Target, ferredoxin from *Candidatus* Pacearchaeota (residues written without a prefix): MAKVKVGDNSLEVSDGDSLKESCESLGVLFACEEGVCGTCEVKVLSGGNNLTPPTDAEKTFGVDIKGGKRLACQCCLKKGNVDLEYNPYG

Starting binder, an antibody Fv with heavy chain (H:) and light chain (L:), each numbered sequentially: VH: EVKLVESGGGLVQPGGSRKLSCAASGFTFSDYFMAWVRQAPGKGPEWVAFIRDNGNYAYYADTVTGRFTISRENAKNTLYLEMSSLRSEDTAMYYCARNLLKGGKFIAIAYWGQGTSVTVSS VL: DVVMTQTPLSLPVSLGDQASISCRSSQSFPNKYALHFLHWYLQKPGQSPKLLIYKLSDRFSGVPDRFSGSGSGTDFTLKISRVEAEDLGVYFCSQFVKMPPTFGGGTKLEIK

Here is the predicted structure of the unmutated complex.
């Protein structure tokens, strides 16, 4: 079983699951129905290698991948754990 | 002091075009997502579009997609809205708007310009 | 789109009264942190809107402490503890949780 942590809260998920449902339950916002709006941007604290690779949409938007940022709407957790930070107000 | 000054409004016929400008000062323009918001007389504001801080990504309301283009020149501290195929329902005061915080995402409008009026009438 | 419905449309008051303005969203939001994307604006006559309250309840810079925001679920409230003449104008609630951001139709605060 894989595990997603956002701040102090966590959920168990299935291998390969999108981060959308779990991260939304843990307080991440997913605002856009089409395109990419940046609202779901998270900082990866650990377990980034367990996420699917950066998408073309993340690159087009200009997500700071090298600085540890991902768009949670673009990620699946392949297996293992991921630890994320979400702070839209800085 | 944050200052946003719109220009380029006026009377235009249906099907016509307009380009609005917003001159920004009092902050580091290139650090902030920017937006256009419009307000028809007697109505609440309606969000039109945002553009990210570097200018390389924009997001539009469905009501304007394909007709309006938001852009920015960070070297000139200027935001633009190019409007085409204008309709009577586009008649409004158009406001330049700045995001609350630097970077990342558009979370709130902290500052509004004085507005420039666009009237679409035959 | 999320529709923000304000009541009342017009709120006549005497100076010094407490005023309360309601806003209701057409959709529930996915979590409690979404409420931090609920904001209030004041548009005085002949002016553009100005940010008043953000994050549901935080006052923007320069906003007097007589203004307070609160809410839960789909129901949100702006209160003014003692109305002053400078508070008159049209108040708009807004949500920036879902794209597009949307605003209420407004509540006009005016003197009896």

All structures and binding outcomes given here were computed by models, and none was measured.

### Trial 1: H:F33W + H:L101V + L:V97L

The first trial combined three substitutions in the starting antibody, which served as the initial working design. H:F33, in CDR-H1, lay against F61 of the target, and H:L101, in CDR-H3, lay against Y89. L:V97, in CDR-L3, made only slight contact with A31. Following H:F33W + H:L101V + L:V97L, the modelled binder–target complex showed impaired binding, and the working design was kept. No reliable placement of the variant was obtained, so its contacts could not explain the result. One possible reason is size: tryptophan is bulkier than phenylalanine, and valine is smaller than leucine. The three effects could not be separated.

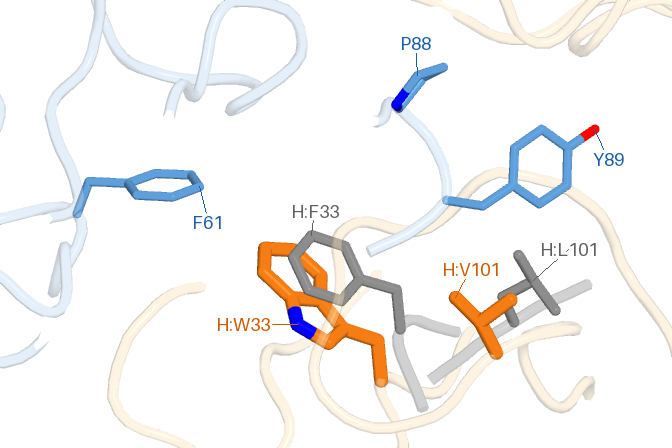
H:F33W and H:L101V near F61, P88 and Y89 of the target, with the old side chains gray, the new ones orange and the target's residues blue. Dashes in these pictures mark polar contacts in a single prediction; some don't hold up in repeat predictions, and the text doesn't count them.

### Trial 2: L:H36M

This trial made a single substitution in CDR-L1. L:H36 formed a hydrogen bond to Y89 through its own backbone, and its side chain contributed little. L:H36M appeared beneficial to predicted binding, and the variant became the working design. The backbone hydrogen bond remained, and the methionine side chain now rested on P88 and Y89. Elsewhere, H:K105 gained a salt bridge with E41, while L:P30 lost its contact with E24. The improvement probably owed something to the added nonpolar contact, although the changes elsewhere may also have contributed.

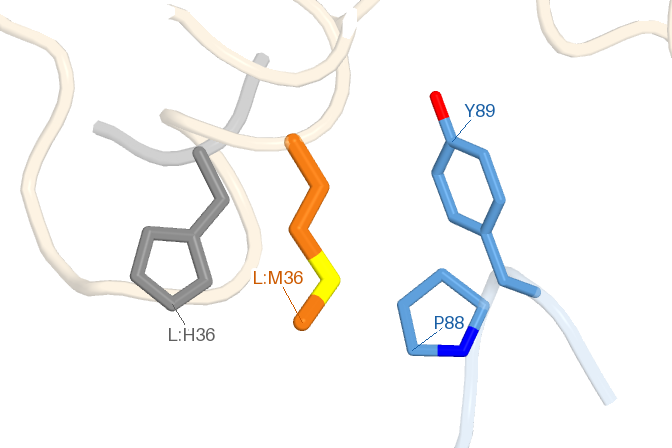
L:H36M beside P88 and Y89 of the target.

### Trial 3: H:F33Y + H:L101I + L:F96Y

H:F33 and H:L101 still lay against F61 and Y89 respectively. L:F96, in CDR-L3, had no lasting contact with the target. The annotation for H:F33Y + H:L101I + L:F96Y read: probably a worse binder. The working design therefore stayed as it was. H:I101 kept the contact with Y89, and L:Y96 still found no stable partner, but H:Y33 touched F61 only lightly. H:K105 gained a hydrogen bond to the backbone of N87. The weakened contact with F61 may have outweighed that gain, but the trial did not show which substitution was responsible.

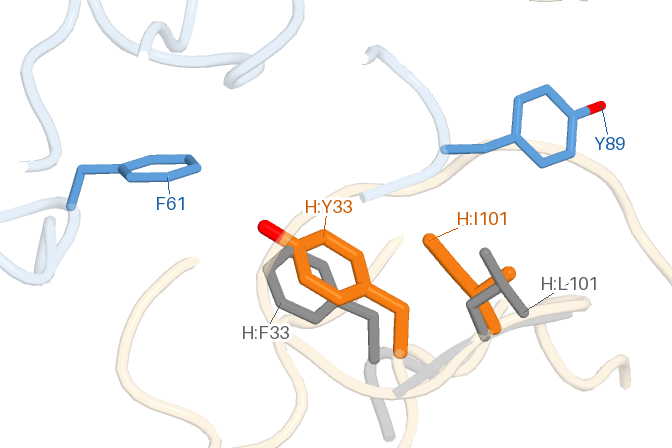
H:L101I and H:F33Y near F61 and Y89 of the target.

### Trial 4: H:N56Q + H:Y57F + L:K55Y

Two of these substitutions fell in CDR-H2 and one in CDR-L2. H:N56 grazed T60. H:Y57 was more deeply engaged, with a hydrogen bond to the backbone of V36 and contacts with V36, T60 and F61. L:K55 lay against Y89. Under the H:N56Q + H:Y57F + L:K55Y variant, interaction with the target was predicted to be strongly disfavoured, and the working design was retained. The model did not settle on a dependable pose. Phenylalanine cannot make the hydrogen bond that tyrosine's side chain made to V36, which may have contributed, but the other two substitutions were equally open to blame.

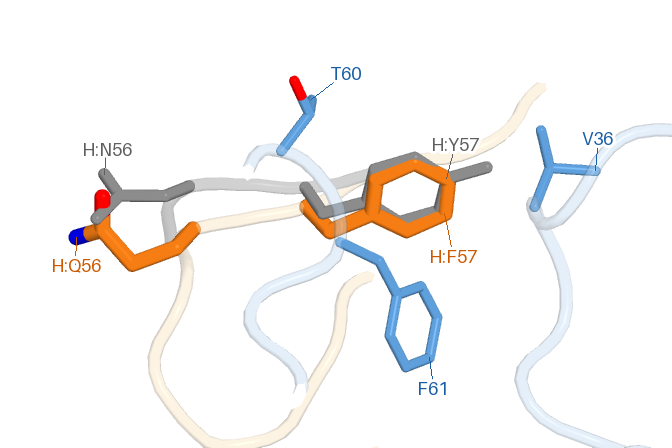
H:Y57F and H:N56Q near V36, T60 and F61 of the target.

### Trial 5: H:G104T

H:G104, in CDR-H3, came only marginally close to G38, E41 and F61. Per the model, binding after H:G104T, relative to the working design, moved neither up nor down to any clear degree, and glycine was kept. Threonine formed a hydrogen bond to E41. H:F50 gained contact with C37, and H:K105 gained contact with P88 and a hydrogen bond to the backbone of G90, but H:F33 lost its contact with F61. The polar gains were perhaps offset by that nonpolar loss.

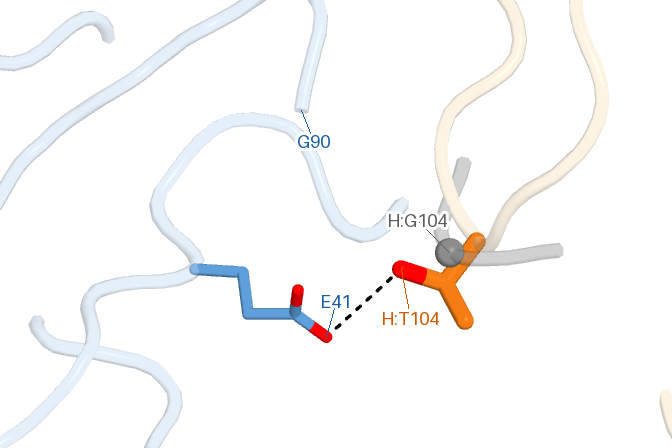
H:G104T near E41 and G90 of the target.

### Trial 6: H:L101E + H:K105D + H:I107V + L:F37V

Three substitutions fell in CDR-H3 and one in CDR-L1. H:L101 and H:I107 both lay against Y89, and L:F37 against L29 and P88. H:K105 touched G38, paired its charge with E41 and formed a hydrogen bond to the backbone of P88. Following H:L101E + H:K105D + H:I107V + L:F37V, the modelled complex showed severely impaired binding, and the working design did not change. The variant's pose was too uncertain to interpret. Charge offers a plausible explanation: aspartate at H:105 would repel E41 where lysine had attracted it. With four substitutions made together, this remained an inference.

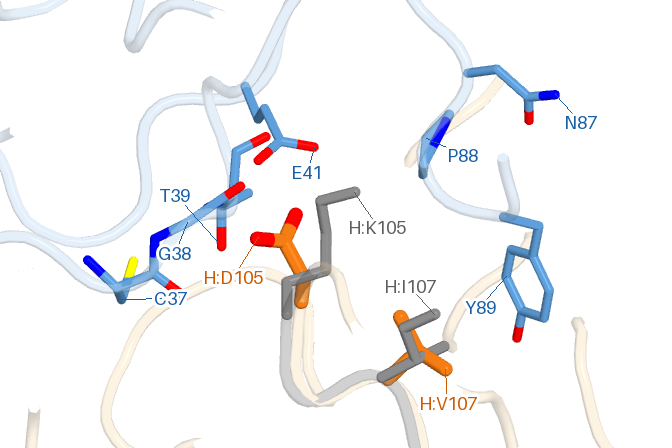
H:K105D and H:I107V, laid onto the earlier design's pose, near C37, G38, T39, E41, N87, P88 and Y89 of the target.

### Trial 7: L:K55Y

This trial isolated one of the substitutions from trial 4. L:K55 rested against Y89. On its own, L:K55Y appeared strongly detrimental to predicted binding, so lysine stayed in the working design. Again no trustworthy pose emerged, and the contacts could not explain the loss. Tyrosine replaces a flexible, positively charged side chain with a rigid, uncharged aromatic ring, and either difference might have mattered. The result also showed that L:K55Y could have accounted for much of the loss in trial 4, without clearing the two heavy-chain substitutions.

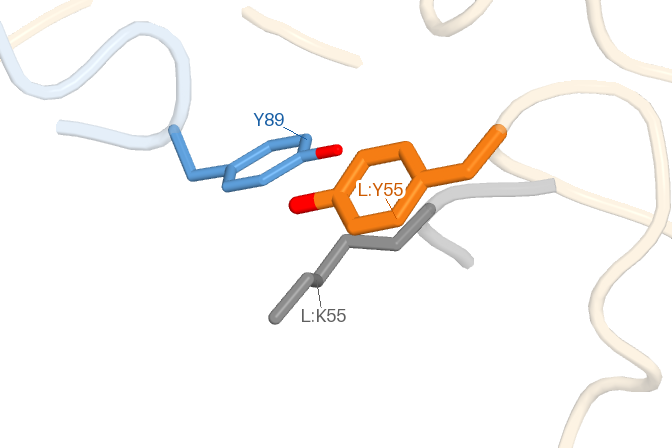
L:K55Y beside Y89 of the target.

### Trial 8: H:F33Y + H:I109F + L:Y54F

H:F33 lay against F61, as before. H:I109, in CDR-H3, had no lasting contact with the target, whereas L:Y54, a framework residue, lay against Y89. The annotation for H:F33Y + H:I109F + L:Y54F read: probably a better binder. All three substitutions were carried into the working design, alongside L:H36M. H:Y33 touched C37 and F61 only lightly, H:F109 remained without a stable partner, and L:F54 kept its hold on Y89. The new contacts came from neighbours: H:Y59 formed a hydrogen bond to the backbone of V36 and reached C37, and H:K105 formed one to the backbone of N87. These added polar contacts may explain the gain, which could not be assigned to any one substitution.

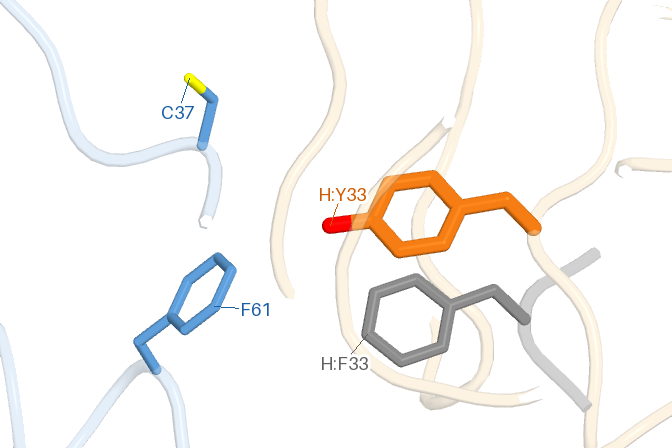
H:F33Y near C37 and F61 of the target.

### Trial 9: H:Y33F + H:G104R + L:Y33F

This trial reversed the H:33 substitution of trial 8 and added two others. H:Y33 made slight contact with C37 and F61, and H:G104 with C37, G38 and F61. L:Y33, in CDR-L1, was well buried against G27, L29, Y86 and P88. Under the H:Y33F + H:G104R + L:Y33F variant, interaction with the target was predicted to be disfavoured, and the working design kept all three original residues. H:F33 had no steady contact, H:R104 only brushed E41 and F61, and L:F33 held the same four neighbours as tyrosine. H:R52 lost contact with F61, H:Y57 lost T60, and H:Y59 lost its hydrogen bond to V36, although H:Y57 gained one there. The weakened heavy-chain contacts probably contributed, but their cause was not isolated.

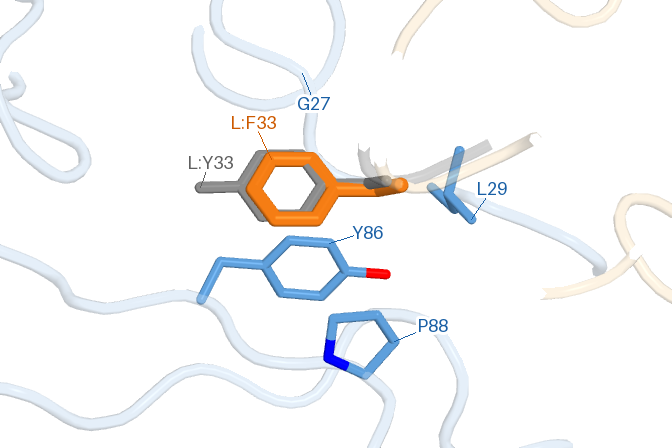
L:Y33F among G27, L29, Y86 and P88 of the target.

### Trial 10: H:Y57G + H:L100F + L:Y33L + L:F54L

H:Y57 lay against T60 and F61, L:Y33 against G27, L29, Y86 and P88, and L:F54 against Y89. H:L100, in CDR-H3, made only passing contact with Y89. Per the model, binding after H:Y57G + H:L100F + L:Y33L + L:F54L, relative to the working design, moved sharply downward, and none of the four was kept. No dependable placement was found. Three aromatic side chains in contact with the target had been removed at once, a likely source of the loss, though their individual shares were unknown.

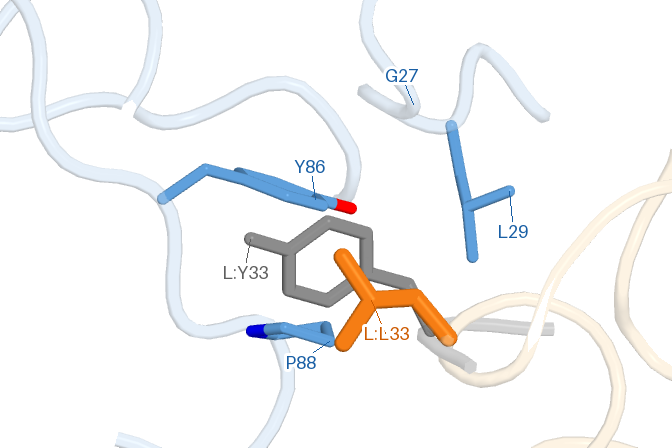
L:Y33L among G27, L29, Y86 and P88 of the target.

### Trial 11: L:F96Y

L:F96 now made faint contact with A31. Following L:F96Y alone, the modelled complex showed essentially unchanged binding, and phenylalanine stayed in the working design. Tyrosine rested against both A31 and T39. H:K105 gained contact with E41 but lost contact with G38 and P88. The gains and losses may simply have balanced.

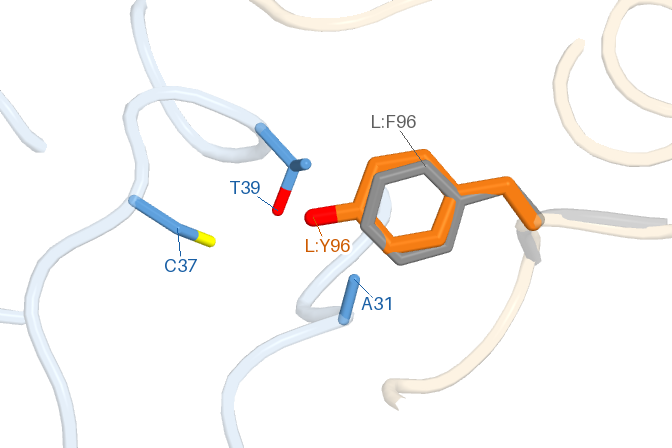
L:F96Y near A31, C37 and T39 of the target.

### Trial 12: H:L101I + L:M36S + L:F37M + L:F96Y

H:L101 lay against Y89, and L:F37 against L29, P88 and Y89. L:M36 touched P88 and Y89 and kept its backbone hydrogen bond to Y89, while L:F96 touched A31 slightly. The combination H:L101I + L:M36S + L:F37M + L:F96Y appeared beneficial to predicted binding, and all four substitutions entered the working design. H:I101 stayed against Y89. L:S36 kept the backbone hydrogen bond and the contact with Y89 but gave up P88, so the fuller nonpolar contact gained in trial 2 was not indispensable here. L:M37 held L29 and P88, and L:Y96 reached A31 and T39. The contacts did not single out a cause. L:F96Y had been neutral alone, so the gain probably depended on the other substitutions or on the combination.

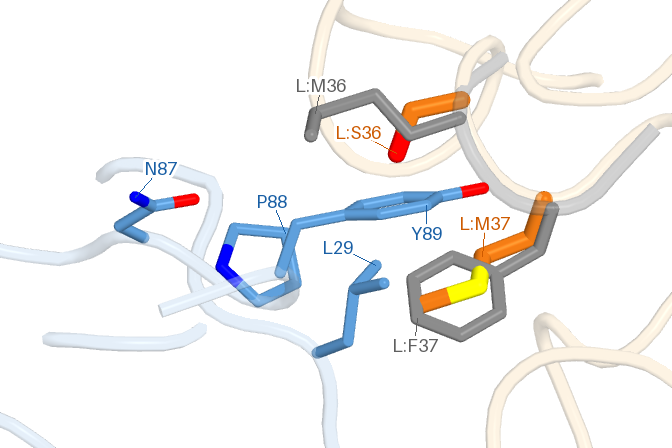
L:F37M and L:M36S near L29, N87, P88 and Y89 of the target.

### Trial 13: H:N54M + H:I101W + L:H39M

H:I101 lay against Y89. H:N54, in CDR-H2, and L:H39, in CDR-L1, made only marginal contact with F61 and Y89 respectively. The annotation for H:N54M + H:I101W + L:H39M read: probably a much worse binder. The working design was unchanged. H:W101 still met Y89, H:F106 gained contact with P88 and Y89, and L:S36 gained a hydrogen bond to Y89. However, H:Y57 lost T60, and H:Y59 lost both C37 and its hydrogen bond to V36. Tryptophan's bulk may have disturbed the neighbouring contacts, although the other two substitutions could not be excluded.

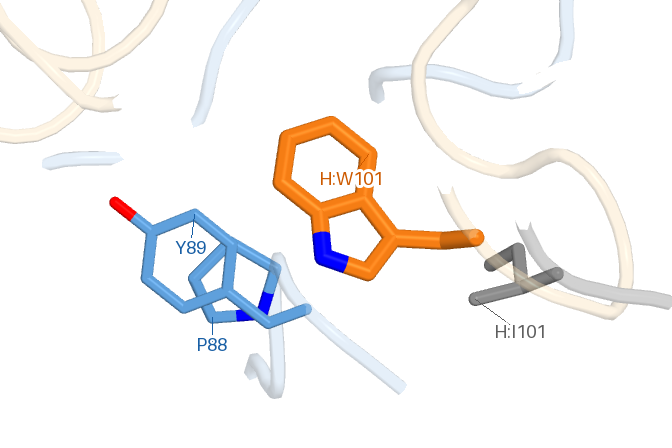
H:I101W near P88 and Y89 of the target.

### Trial 14: H:I101P

The same CDR-H3 position was then changed alone, starting again from H:I101 against Y89. Under the H:I101P variant, interaction with the target was predicted to be strongly disfavoured, and isoleucine was kept. Proline touched Y89 only weakly, and H:Y59 lost its hydrogen bond to the backbone of V36, while L:M99 gained contact with A31. Proline's smaller side chain probably covered Y89 less well.

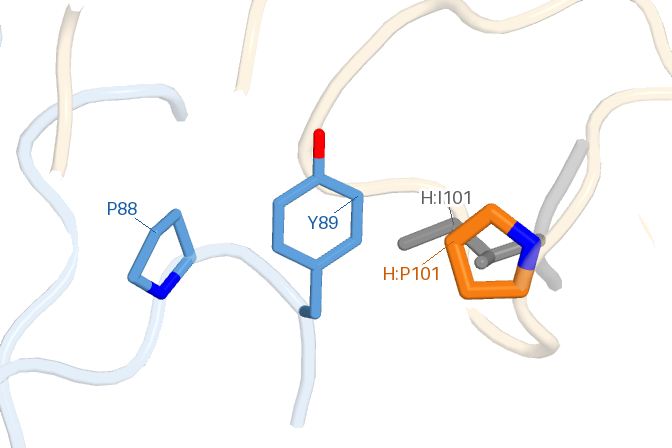
H:I101P near P88 and Y89 of the target.

### Trial 15: H:S30N + H:Y33A + H:I107S + L:N31H

H:S30, in CDR-H1, had no steady contact, and H:Y33 only light contact with C37 and F61. H:I107 lay against Y89, and L:N31, in CDR-L1, against G27. Per the model, binding after H:S30N + H:Y33A + H:I107S + L:N31H, relative to the working design, moved sharply downward, and all four were dropped. H:N30 and H:A33 had no lasting contact, whereas H:S107 and L:H31 kept their old partners. L:F54 lost Y89, though L:M37 gained it. The loss of aromatic and nonpolar bulk at H:33 and H:107 may have contributed, but the shares remained unresolved.

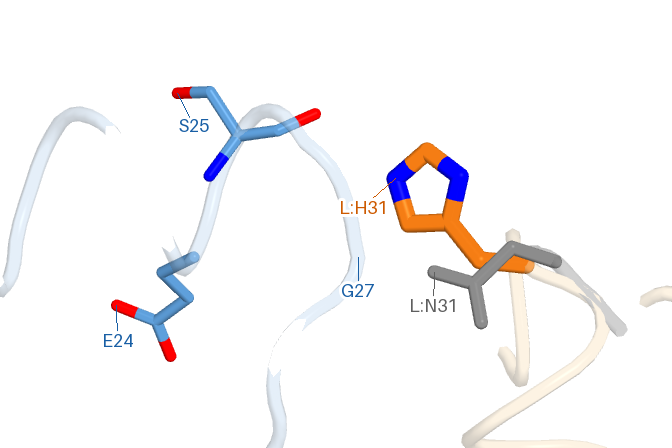
L:N31H near E24, S25 and G27 of the target.

### Trial 16: H:R52G

H:R52, in CDR-H2, formed a hydrogen bond to the backbone of F61 and lay against the same residue. Following H:R52G, the modelled complex showed severely impaired binding, and arginine was retained. Glycine made no steady contact. H:Y33 moved onto F61, and H:Y57 gained a hydrogen bond to V36, but H:Y59 lost its own there along with its contact with C37. With no side chain, glycine could not replace arginine's contacts, which probably accounted for much of the loss.

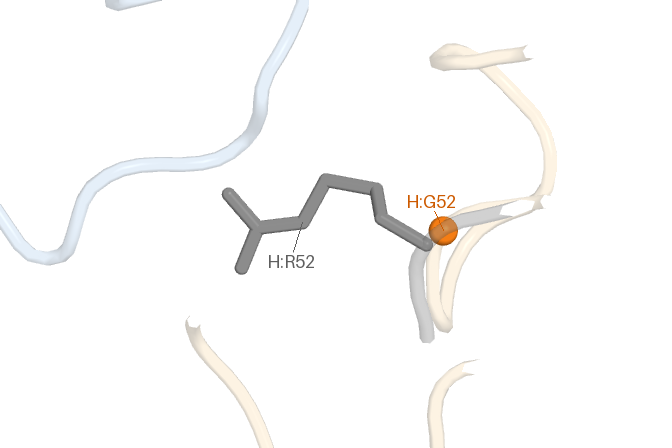
H:R52G, with the old binder laid onto the new pose and no target residue close enough to be drawn.

### Trial 17: H:R52Y + L:Y33F + L:H39N

H:R52 again held F61. L:Y33 lay among G27, L29, Y86 and P88, and L:H39 barely met Y89. The combination H:R52Y + L:Y33F + L:H39N appeared strongly detrimental to predicted binding, and the working design stood. H:Y52 touched V36 and F61 and formed a hydrogen bond to the backbone of V36 instead of F61. L:F33 and L:N39 kept their predecessors' contacts. H:Y57 lost F61, and H:Y59 lost its hydrogen bond to V36. Replacing a long, charged side chain with an uncharged aromatic one may have caused this rearrangement, but the trial did not isolate it.

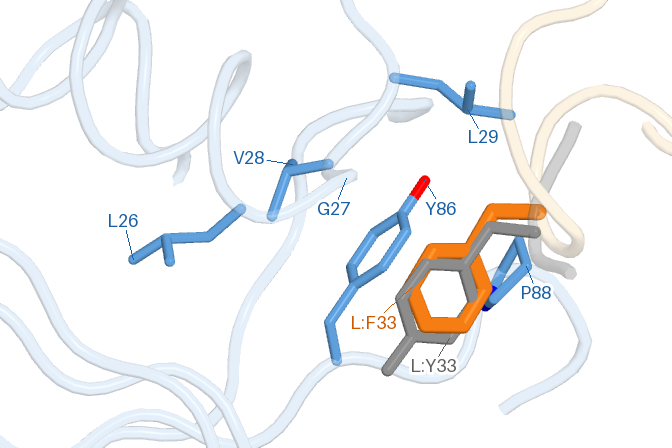
L:Y33F near L26, G27, V28, L29, Y86 and P88 of the target.

### The final design

The best design overall was the one formed in trial 12. It differed from the start by H:F33Y, H:L101I, H:I109F, L:H36S, L:F37M, L:Y54F and L:F96Y, and was predicted to bind far better than the starting antibody.

Final design: VH: EVKLVESGGGLVQPGGSRKLSCAASGFTFSDYYMAWVRQAPGKGPEWVAFIRDNGNYAYYADTVTGRFTISRENAKNTLYLEMSSLRSEDTAMYYCARNLIKGGKFIAFAYWGQGTSVTVSS VL: DVVMTQTPLSLPVSLGDQASISCRSSQSFPNKYALSMLHWYLQKPGQSPKLLIFKLSDRFSGVPDRFSGSGSGTDFTLKISRVEAEDLGVYFCSQYVKMPPTFGGGTKLEIK

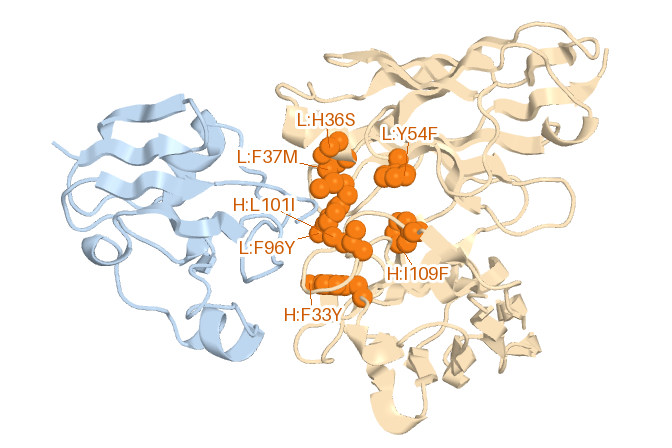
The whole final complex, with the target pale blue, the binder pale orange and the side chains that differ from the start shown as orange spheres.

### What this target wants from a binder

The predictions favored arginine at H:52, where it held F61. Glycine alone was strongly disfavoured, as was tyrosine in combination. Around Y89, they favored a medium-sized nonpolar side chain at H:101: isoleucine featured in the best design, proline alone was poor, and valine, glutamate and tryptophan appeared only in losing combinations. Isoleucine at H:107 also met Y89, and combinations with valine or serine there fared badly.

Lysine was favored at L:55, since tyrosine failed alone. Lysine at H:105 suited the acidic E41, and the one combination that reversed its charge failed. L:K98 was never varied, but in the final model it paired with E24.

Aromatic residues at H:57, L:33 and L:54 appeared worth keeping, though every test there was combined with others. Tyrosine at H:57 and L:33 was the safer choice, while L:54 accepted phenylalanine in a successful combination. The evidence at H:33 was mixed: tyrosine appeared in both a losing and a winning set, and alanine only in a losing one.

L:36 was more tolerant, probably because its hydrogen bond to Y89 came from the backbone. Methionine helped there alone, and serine worked in combination. Methionine at L:37 also belonged to a successful set. L:F96Y and H:G104T were roughly neutral alone.

Overall, the predictions favored nonpolar and aromatic contact around Y89, P88 and F61, with lysines facing E41 and E24. They advised against acidic residues near E41, and against proline or, more tentatively, excess bulk at H:101.